The target is the regulatory protein MarR from Spirochaetota.

Target sequence: MHQQLCALKDILRSITQLEEAIQATYHISLTEAMVLCAIDGGCRYAHDLAEDVGLSPSRLSRIIAGLERKGLLEREQNREDRRHWQNRPTEAGKTLLVHMKTEGIDIPPALESIILVHEKE

Starting nanobody, numbered sequentially along the chain: EVQLVESGGGLVQPGGSLRLSCAASGGTLRNSWIGWFRQAPGKEREFVAAIWTNIGYTAYADSVKGRFTISADNSKNTAYLQMNSLKPEDTAVYYCAKDDDGDDFDWGQGTLVTVSS

The two are predicted to dock like this:
Amino acid sequence: MHQQLCALKDILRSITQLEEAIQATYHISLTEAMVLCAIDGGCRYAHDLAEDVGLSPSRLSRIIAGLERKGLLEREQNREDRRHWQNRPTEAGKTLLVHMKTEGIDIPPALESIILVHEKE
Amino acid sequence: EVQLVESGGGLVQPGGSLRLSCAASGGTLRNSWIGWFRQAPGKEREFVAAIWTNIGYTAYADSVKGRFTISADNSKNTAYLQMNSLKPEDTAVYYCAKDDDGDDFDWGQGTLVTVSS
Repeated sequence: MHQQLCALKDILRSITQLEEAIQATYHISLTEAMVLCAIDGGCRYAHDLAEDVGLSPSRLSRIIAGLERKGLLEREQNREDRRHWQNRPTEAGKTLLVHMKTEGIDIPPALESIILVHEKE
Repeated sequence: EVQLVESGGGLVQPGGSLRLSCAASGGTLRNSWIGWFRQAPGKEREFVAAIWTNIGYTAYADSVKGRFTISADNSKNTAYLQMNSLKPEDTAVYYCAKDDDGDDFDWGQGTLVTVSS
């Protein structure tokens, strides 16, 4: 139990370091980058997106609003059901994600094995 | 803490051009997110363009893409919005904004652009 909590603390510190690196270069949070990436991977309704990224609906709504404010995400009315809105990355949002992938953000060593697994899909 | 002052607005005919400036003091535009927004009478403030000054990346609203160009000059601590092929729909007060590490932006006072024949 104690060793597991110590390892978790190291992982949390590494995630904080990653968030600081993303904020410094792209002026968005790690959570905003994750949400933008998930939306770019597929058009999703808010409920499915919240489950996919592990956020409460209210936290997700704040993240989406922040991305819209910076021109990275836009909302469009669902053509099948006009009572619902769905999210779409702007061209700038897609370009920013490409920059993150190609020019890189330094991945903390504690997270490298986890991230390599996700690169395989 | 950071003060932003817009200038360069005015009256212009459709098809004309204007260049807006956003001069910063009390802080730097280096390594910043800088945006231009506009608000027409009776409408909500809307996003126009942004620049990430550290990496040179830019974003544009679809309504201005191809006509407007955002840039920054770190030596003058100033951001610019070059507006070409202006239309009556571009009539608005234009605001410069800088991300200040929180949920809020630092805003300028605005500069009026009127496009009318």

All structures and binding outcomes here are computed predictions, not measurements.

Problem 1. Binder Trp52 hydrogen-bonds to the target's Tyr26 backbone and contacts its Tyr26, His27, Leu72 and Leu96; binder Gly102 and Asp103 make no lasting contact. Would p.Trp52Gln, p.Gly102Asp and p.Asp103Gly improve the starting design, our first reference?

Solution. Probably, yes; this becomes the reference. Gln52 keeps only the interactions with target Tyr26, while binder Asn31 and Trp33 gain bonds to the target backbone. A smaller residue 52 may let them settle closer.

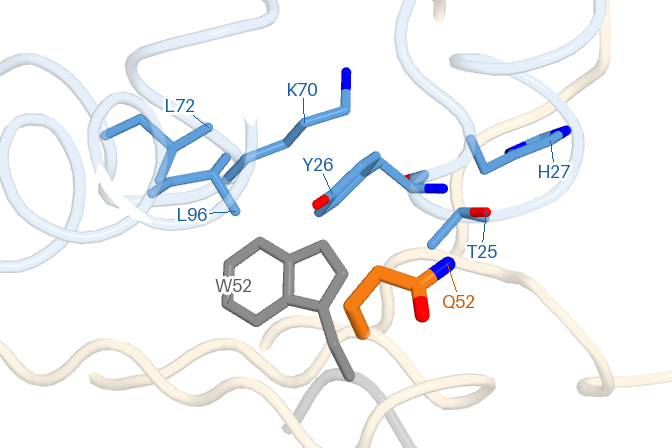
p.Trp52Gln (old side chain gray, new orange) beside target Tyr26, Leu72 and Leu96 (blue). Dashes in these pictures mark polar contacts in a single prediction; the text counts only contacts that most of the models share.

Problem 2. Binder Thr58 grazes target Ala92, Asp104 grazes target Arg69, and Phe105 rests against that arginine. Does a design with p.Thr58Tyr, p.Asp104Glu and p.Phe105Gln at least match the reference?

Solution. No, it is predicted to fall far short. Gln105 still meets target Arg69, but binder Asn31, Asn54 and Asp99 each lose a hydrogen bond, suggesting a shifted fit.

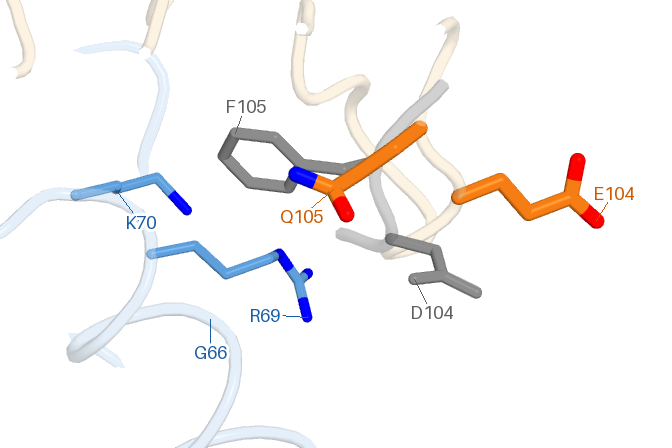
p.Phe105Gln and p.Asp104Glu near target Arg69 and Lys70.

Problem 3. Binder Tyr57 lies against target Ala92, Thr95 and Leu96, bonding to the backbone there; Asp99 hydrogen-bonds to target His27. Do p.Tyr57Phe and p.Asp99Gly favour or disfavour binding?

Solution. They strongly disfavour predicted binding, and no reliable pose emerges. Both remove hydrogen-bonding groups, so either could be responsible.

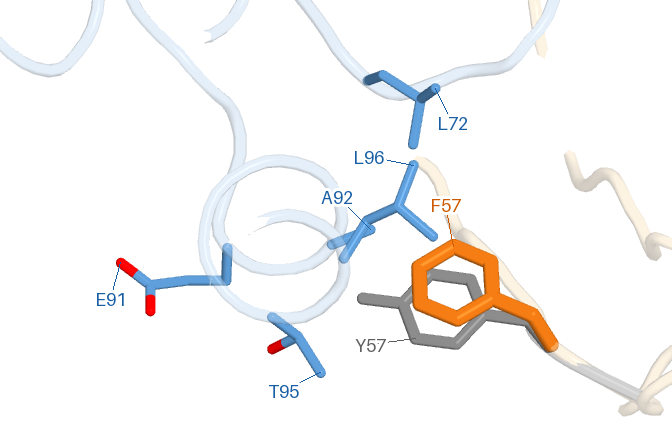
p.Tyr57Phe near target Ala92, Thr95 and Leu96.

Problem 4. Binder Asn54 bonds to the backbone of target Ala24 and Thr25; Asp104 skims target Arg69. Would adopting p.Asn54Leu and p.Asp104Thr improve our hit?

Solution. No, a large setback is predicted, with no dependable placement. Leucine cannot form asparagine's side-chain bonds, but its share of the loss is unknown.

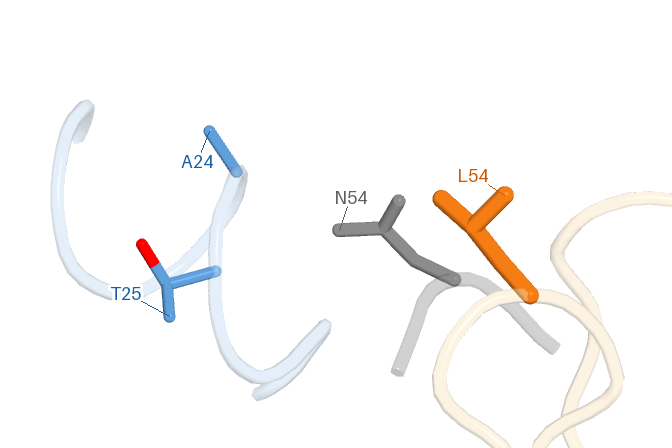
p.Asn54Leu beside target Ala24 and Thr25.

Problem 5. Binder Asn31 bonds to the backbone of target Gln23 and Ala24; Tyr57 covers the target's Ala92, Thr95 and Leu96 patch. Is my colleague right that p.Asn31Phe with p.Tyr57Lys weakens binding?

Solution. Yes, greatly, according to the prediction, which finds no convincing pose. Lost hydrogen bonds or a charge on a largely nonpolar patch could explain it.

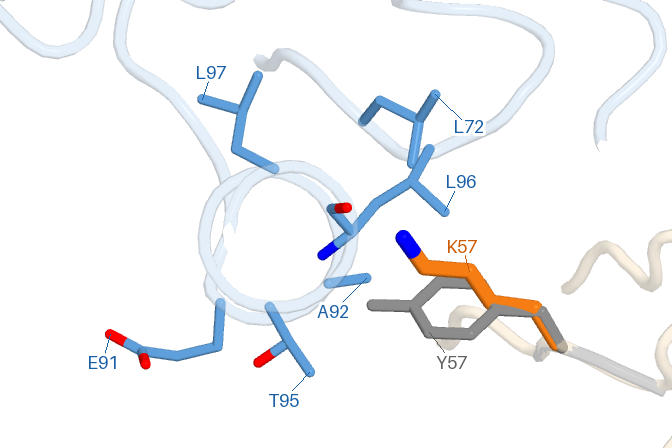
p.Tyr57Lys, laid onto the reference pose, near target Ala92, Thr95 and Leu96.

Problem 6. Binder Asn31 holds those two backbone bonds, and Asp100 brushes target His27. Could you tell me whether p.Asn31Tyr with p.Asp100Gln gains or loses affinity?

Solution. It loses much predicted affinity. Tyr31 bonds only through its own backbone, to target His27, and Gln100 sits free. Binder Gln52 and Asn54 also lose bonds, perhaps displaced by the bulky ring.

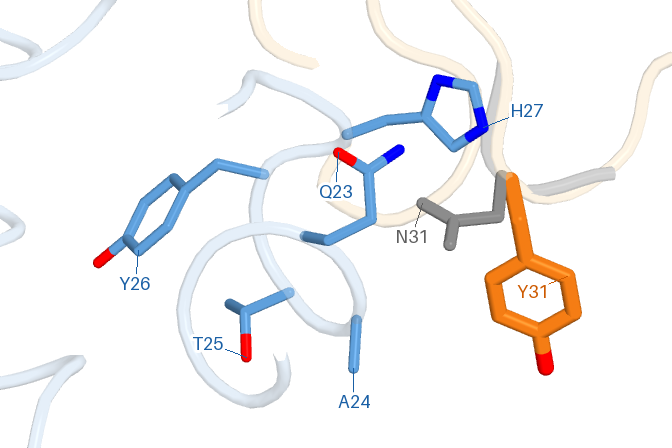
p.Asn31Tyr beside target Gln23, Ala24 and His27.

Problem 7. Binder Asp101 hardly reaches target His27; Phe105 leans on target Arg69. Would p.Asp101Pro and p.Phe105Val make the binder better?

Solution. Probably, yes; this becomes the reference. Pro101 nestles against target His27, Ile28 and Ser29. Val105 still meets target Arg69, which gains a salt bridge to binder Asp99. Proline may stiffen the CDR3 loop while valine makes room.

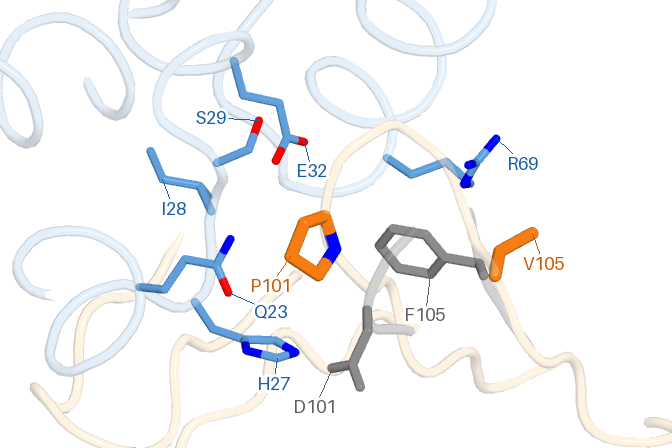
p.Asp101Pro and p.Phe105Val near target His27, Ile28 and Arg69, with the old binder laid onto the new pose.

Problem 8. Binder Asn54 bonds to the target's Thr25 backbone; Gly103 bonds through its own backbone to target Arg69. Is p.Asn54Thr with p.Gly103Asp at least as good as the reference?

Solution. No, it is predicted to fall short. Neither new residue holds a contact, so the two lost bonds plausibly explain the decline.

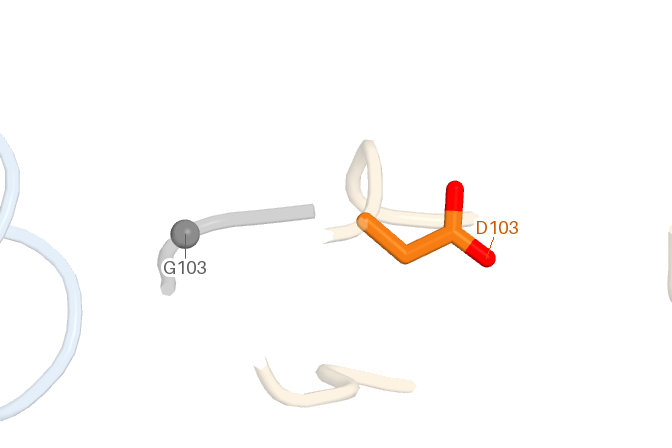
p.Gly103Asp, with the old binder laid onto the new pose and no target residue near enough to draw.

Problem 9. Binder Asn54 bonds to target Thr25; Asp102 bonds to target Ser29 and Glu32 and contacts target Ile63. Do p.Asn54Glu and p.Asp102His favour or disfavour binding?

Solution. They disfavour modelled binding. Glu54 disengages, and His102 merely grazes target Gln23. Lost bonds seem to outweigh any relief from removing a negative charge near target Glu32.

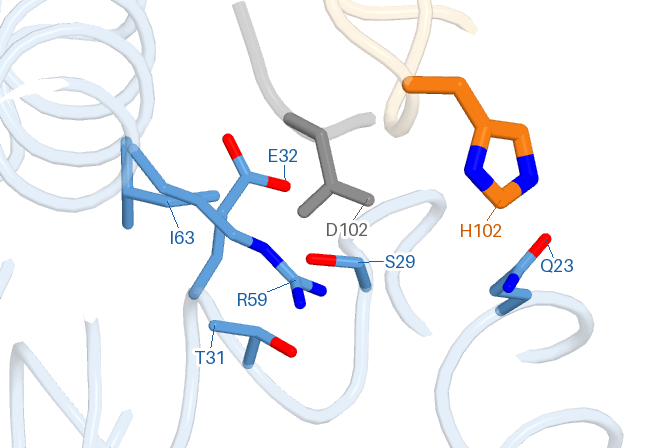
p.Asp102His near target Gln23, Ser29 and Glu32.

Problem 10. Binder Gln52 engages target Tyr26; Asp102 engages target Ser29, Glu32 and Ile63. Would the reversions p.Gln52Trp and p.Asp102Gly improve our hit?

Solution. No, a large setback is predicted. Trp52 regains target Leu72 and Leu96, but Gly102 loses contact and binder Asn31 loses both bonds to the target backbone. Extra packing apparently cannot replace these polar contacts.

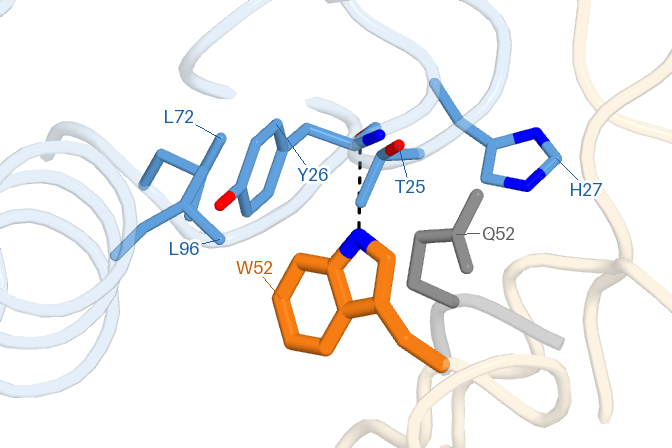
p.Gln52Trp beside target Tyr26, Leu72 and Leu96.

Problem 11. Binder Tyr57 covers target Ala92, Thr95 and Leu96 and bonds to that alanine's backbone; binder Thr58 brushes the same alanine. Is my colleague right that p.Tyr57Leu with p.Thr58Ser weakens binding?

Solution. No, predicted binding strengthens, and this becomes the reference. Leu57 covers the same patch without the bond, while Ser58 stays peripheral. Nonpolar packing appears sufficient on this helix, though neither mutation is tested alone.

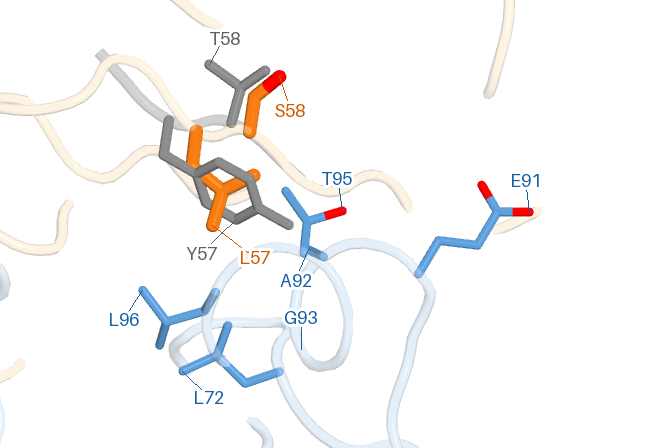
p.Tyr57Leu and p.Thr58Ser near target Ala92, Thr95 and Leu96.

Problem 12. Binder Leu57 covers that patch, Asp99 forms salt bridges with target Arg69 and Lys70, and Asp100 bonds to target His27 and Lys70. Do p.Leu57Ile, p.Asp99Trp and p.Asp100Tyr gain or lose affinity?

Solution. Predicted affinity drops sharply. Ile57 and Trp99 preserve the packing, but the salt bridges and both bonds from position 100 vanish. This basic stretch probably needs acidic partners.

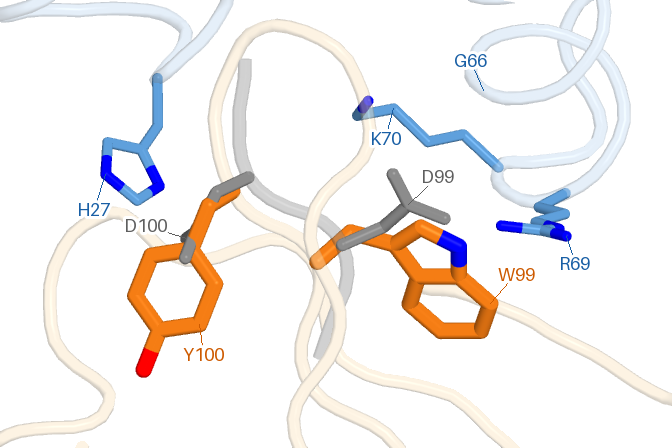
p.Asp99Trp and p.Asp100Tyr near target His27, Arg69 and Lys70.

Problem 13. Binder Asn31 and Asn54 bond to the target backbone from Gln23 to Thr25. Would p.Asn31Asp and p.Asn54Ile make the binder better?

Solution. Probably not; it looks worse. Asp31 only skims target His27, and Ile54 rests on target Thr25 without bonding. Neither side chain can donate a hydrogen bond to a backbone carbonyl, the likely problem.

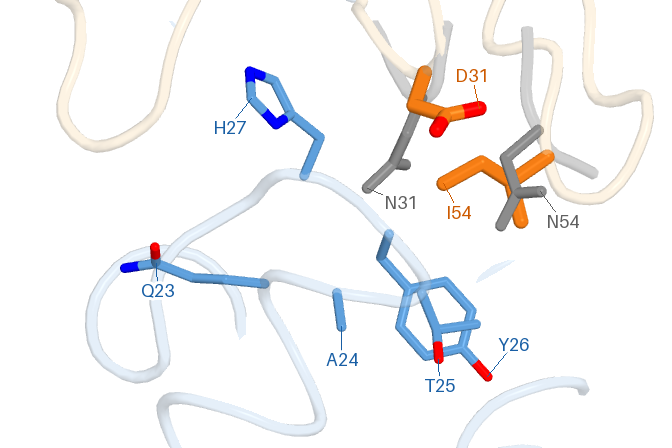
p.Asn31Asp and p.Asn54Ile beside target Gln23, Ala24 and Thr25.

Problem 14. Binder Ala50 contacts target Lys70; Asn54 bonds to target Thr25. Does p.Ala50Gly with p.Asn54Phe at least match the reference?

Solution. No, it is expected to fall short. Gly50 loses contact, and Phe54 simply leans on target Thr25. A new salt bridge from binder Asp102 to target Arg59 apparently cannot compensate.

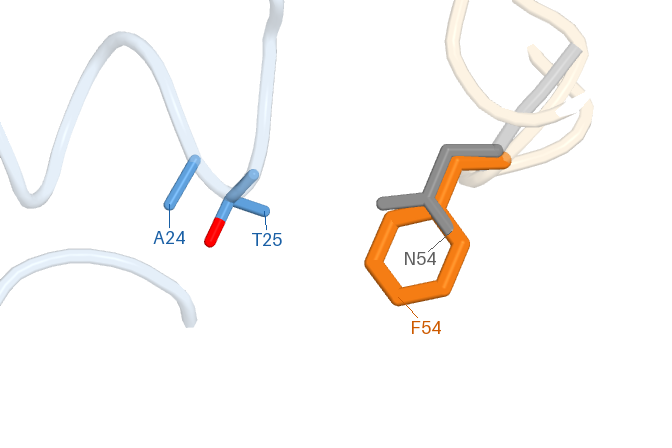
p.Asn54Phe beside target Ala24 and Thr25.

Problem 15. Binder Asn54 bonds to target Thr25; Asp104 scarcely reaches target Arg62. Do p.Asn54Leu and p.Asp104Glu favour or disfavour binding?

Solution. Neither, by prediction, so the reference stays. Leu54 rests against target Thr25, and the longer Glu104 forms a salt bridge with target Arg62, possibly offsetting the lost hydrogen bond.

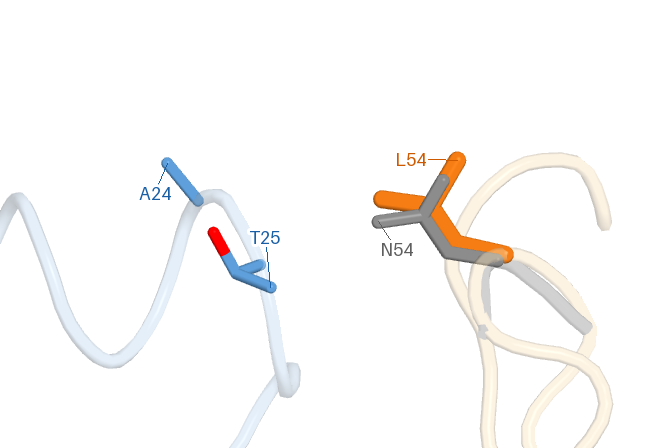
p.Asn54Leu near target Ala24 and Thr25.

Problem 16. Binder Asp99 pairs with target Arg69 and Lys70; Asp102 bonds to target Ser29, Glu32 and Arg62. Would adopting p.Asp99Tyr and p.Asp102Tyr improve our hit?

Solution. No, a large setback is predicted. Tyr99 bonds to the target's Arg69 backbone, and Tyr102 to target Glu19 and Gln23. That probably cannot repay the lost salt bridges and bonds from binder Asp100 and Gly103.

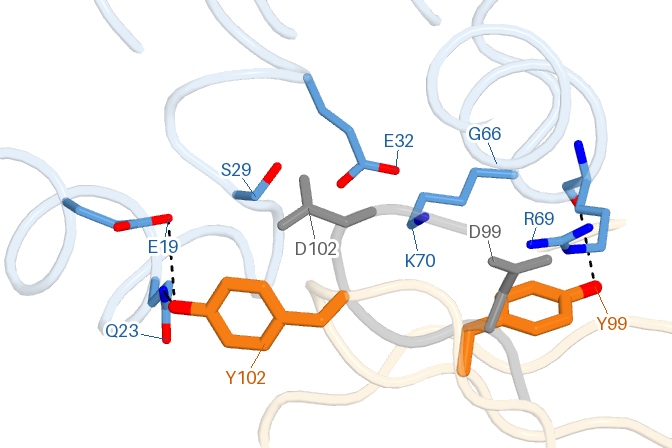
p.Asp102Tyr and p.Asp99Tyr near target Glu19, Gln23, Arg69 and Lys70.

Problem 17. Binder Pro101 covers target His27 to Ser29, Asp102 holds the same three bonds, and Val105 meets target Arg69. Is my colleague right that p.Pro101Leu, p.Asp102Thr and p.Val105Pro weaken binding?

Solution. No, predicted binding is comparable; the reference stays. Leu101 covers target Gln23, His27 and Ile28, and Pro105 retains target Arg69. Thr102 disengages and binder Asp100 loses its bonds, so contacts do not fully explain the tie.

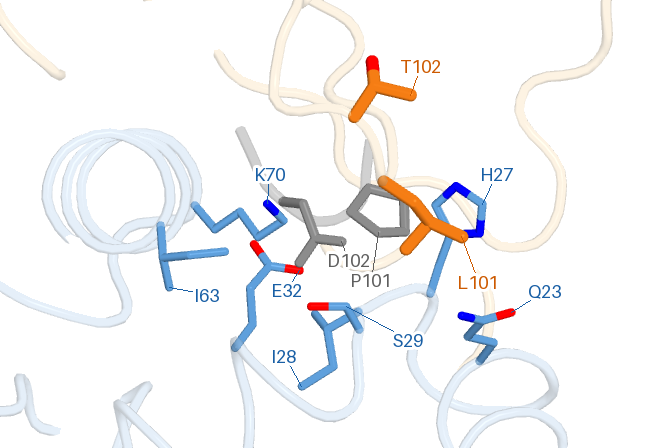
p.Pro101Leu and p.Asp102Thr near target Gln23, His27 and Ile28.

Problem 18. Binder Ser32 grazes target His27, Asp99 pairs with target Arg69 and Lys70, and Asp100 bonds to target His27 and Lys70. Could you tell me whether p.Ser32Arg, p.Asp99Ser and p.Asp100Thr gain or lose affinity?

Solution. They lose much predicted affinity, leaving no trustworthy pose. Removing two acids and adding arginine probably suits this basic surface poorly.

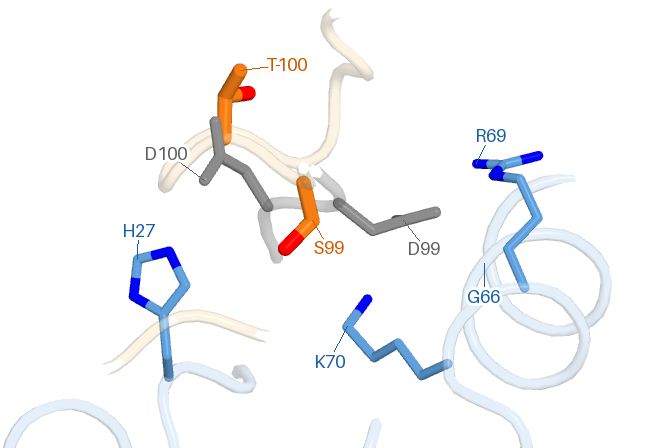
p.Asp99Ser and p.Asp100Thr, laid onto the reference pose, near target His27, Arg69 and Lys70.

Problem 19. Binder Pro101 covers target His27 to Ser29; the Gly103 backbone bonds to target Arg69. Would p.Pro101Ile and p.Gly103Asn make the binder better?

Solution. Probably not; it looks unchanged, and the reference stays. Ile101 adds contact with target Gln23, and Asn103 bonds to target Arg62 and Arg69, but binder Asp102 loses its hydrogen bonds. Gains and losses may cancel.

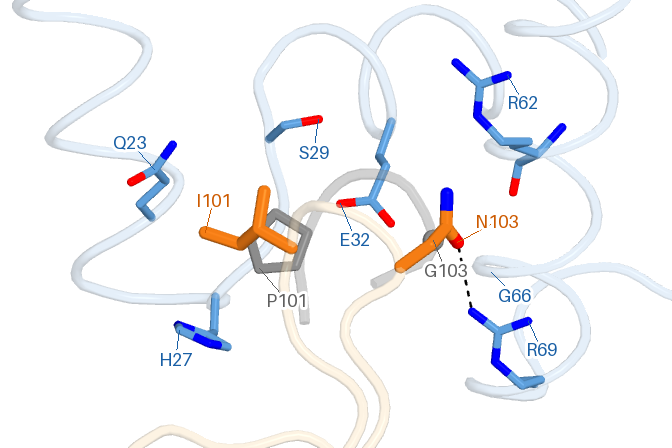
p.Pro101Ile and p.Gly103Asn near target Gln23, Arg62 and Arg69.

The best design comes from Problem 11 and is predicted to be far better than the start, with a confidently modelled interface. It carries p.Trp52Gln, p.Tyr57Leu, p.Thr58Ser, p.Asp101Pro, p.Gly102Asp, p.Asp103Gly and p.Phe105Val.

Final sequence: EVQLVESGGGLVQPGGSLRLSCAASGGTLRNSWIGWFRQAPGKEREFVAAIQTNIGLSAYADSVKGRFTISADNSKNTAYLQMNSLKPEDTAVYYCAKDDPDGDVDWGQGTLVTVSS

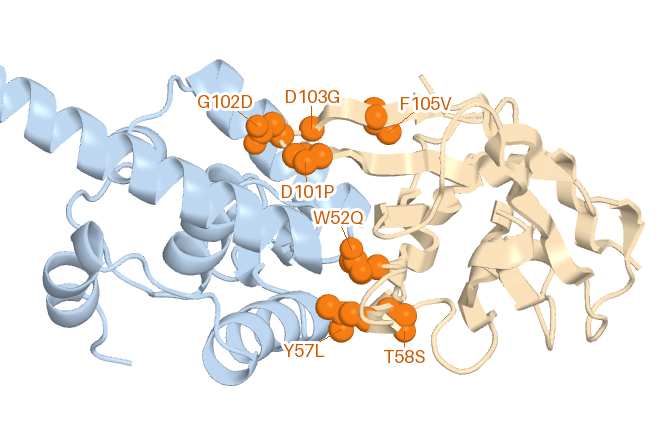
The final complex, with the target pale blue, the binder pale orange and mutated side chains as orange spheres.

Because mutations come in groups, preferences at single positions are inferences. The predictions favour hydrogen-bonding partners for the target backbone from Gln23 to His27: binder Asn31, Trp33, Gln52 and Asn54, with Trp33 also packing widely. They favour an acid at binder position 99 facing target Arg69 and Lys70, supported by binder Asp100 and Asp102. Binder framework residues Phe37, Phe47 and Trp107 add aromatic packing around that arginine.

Elsewhere they favour modest nonpolar side chains on the binder: leucine at 57 against target Ala92, Thr95 and Leu96; proline, leucine or isoleucine at 101 against target His27 and Ile28; and valine or proline at 105 against target Arg69.

They argue against replacing binder Asp99, Asp100 or Asn31, or restoring Trp52 together with Gly102. Replacing Asn54 also looks risky, breaking even only alongside a new salt bridge from binder Glu104 to target Arg62.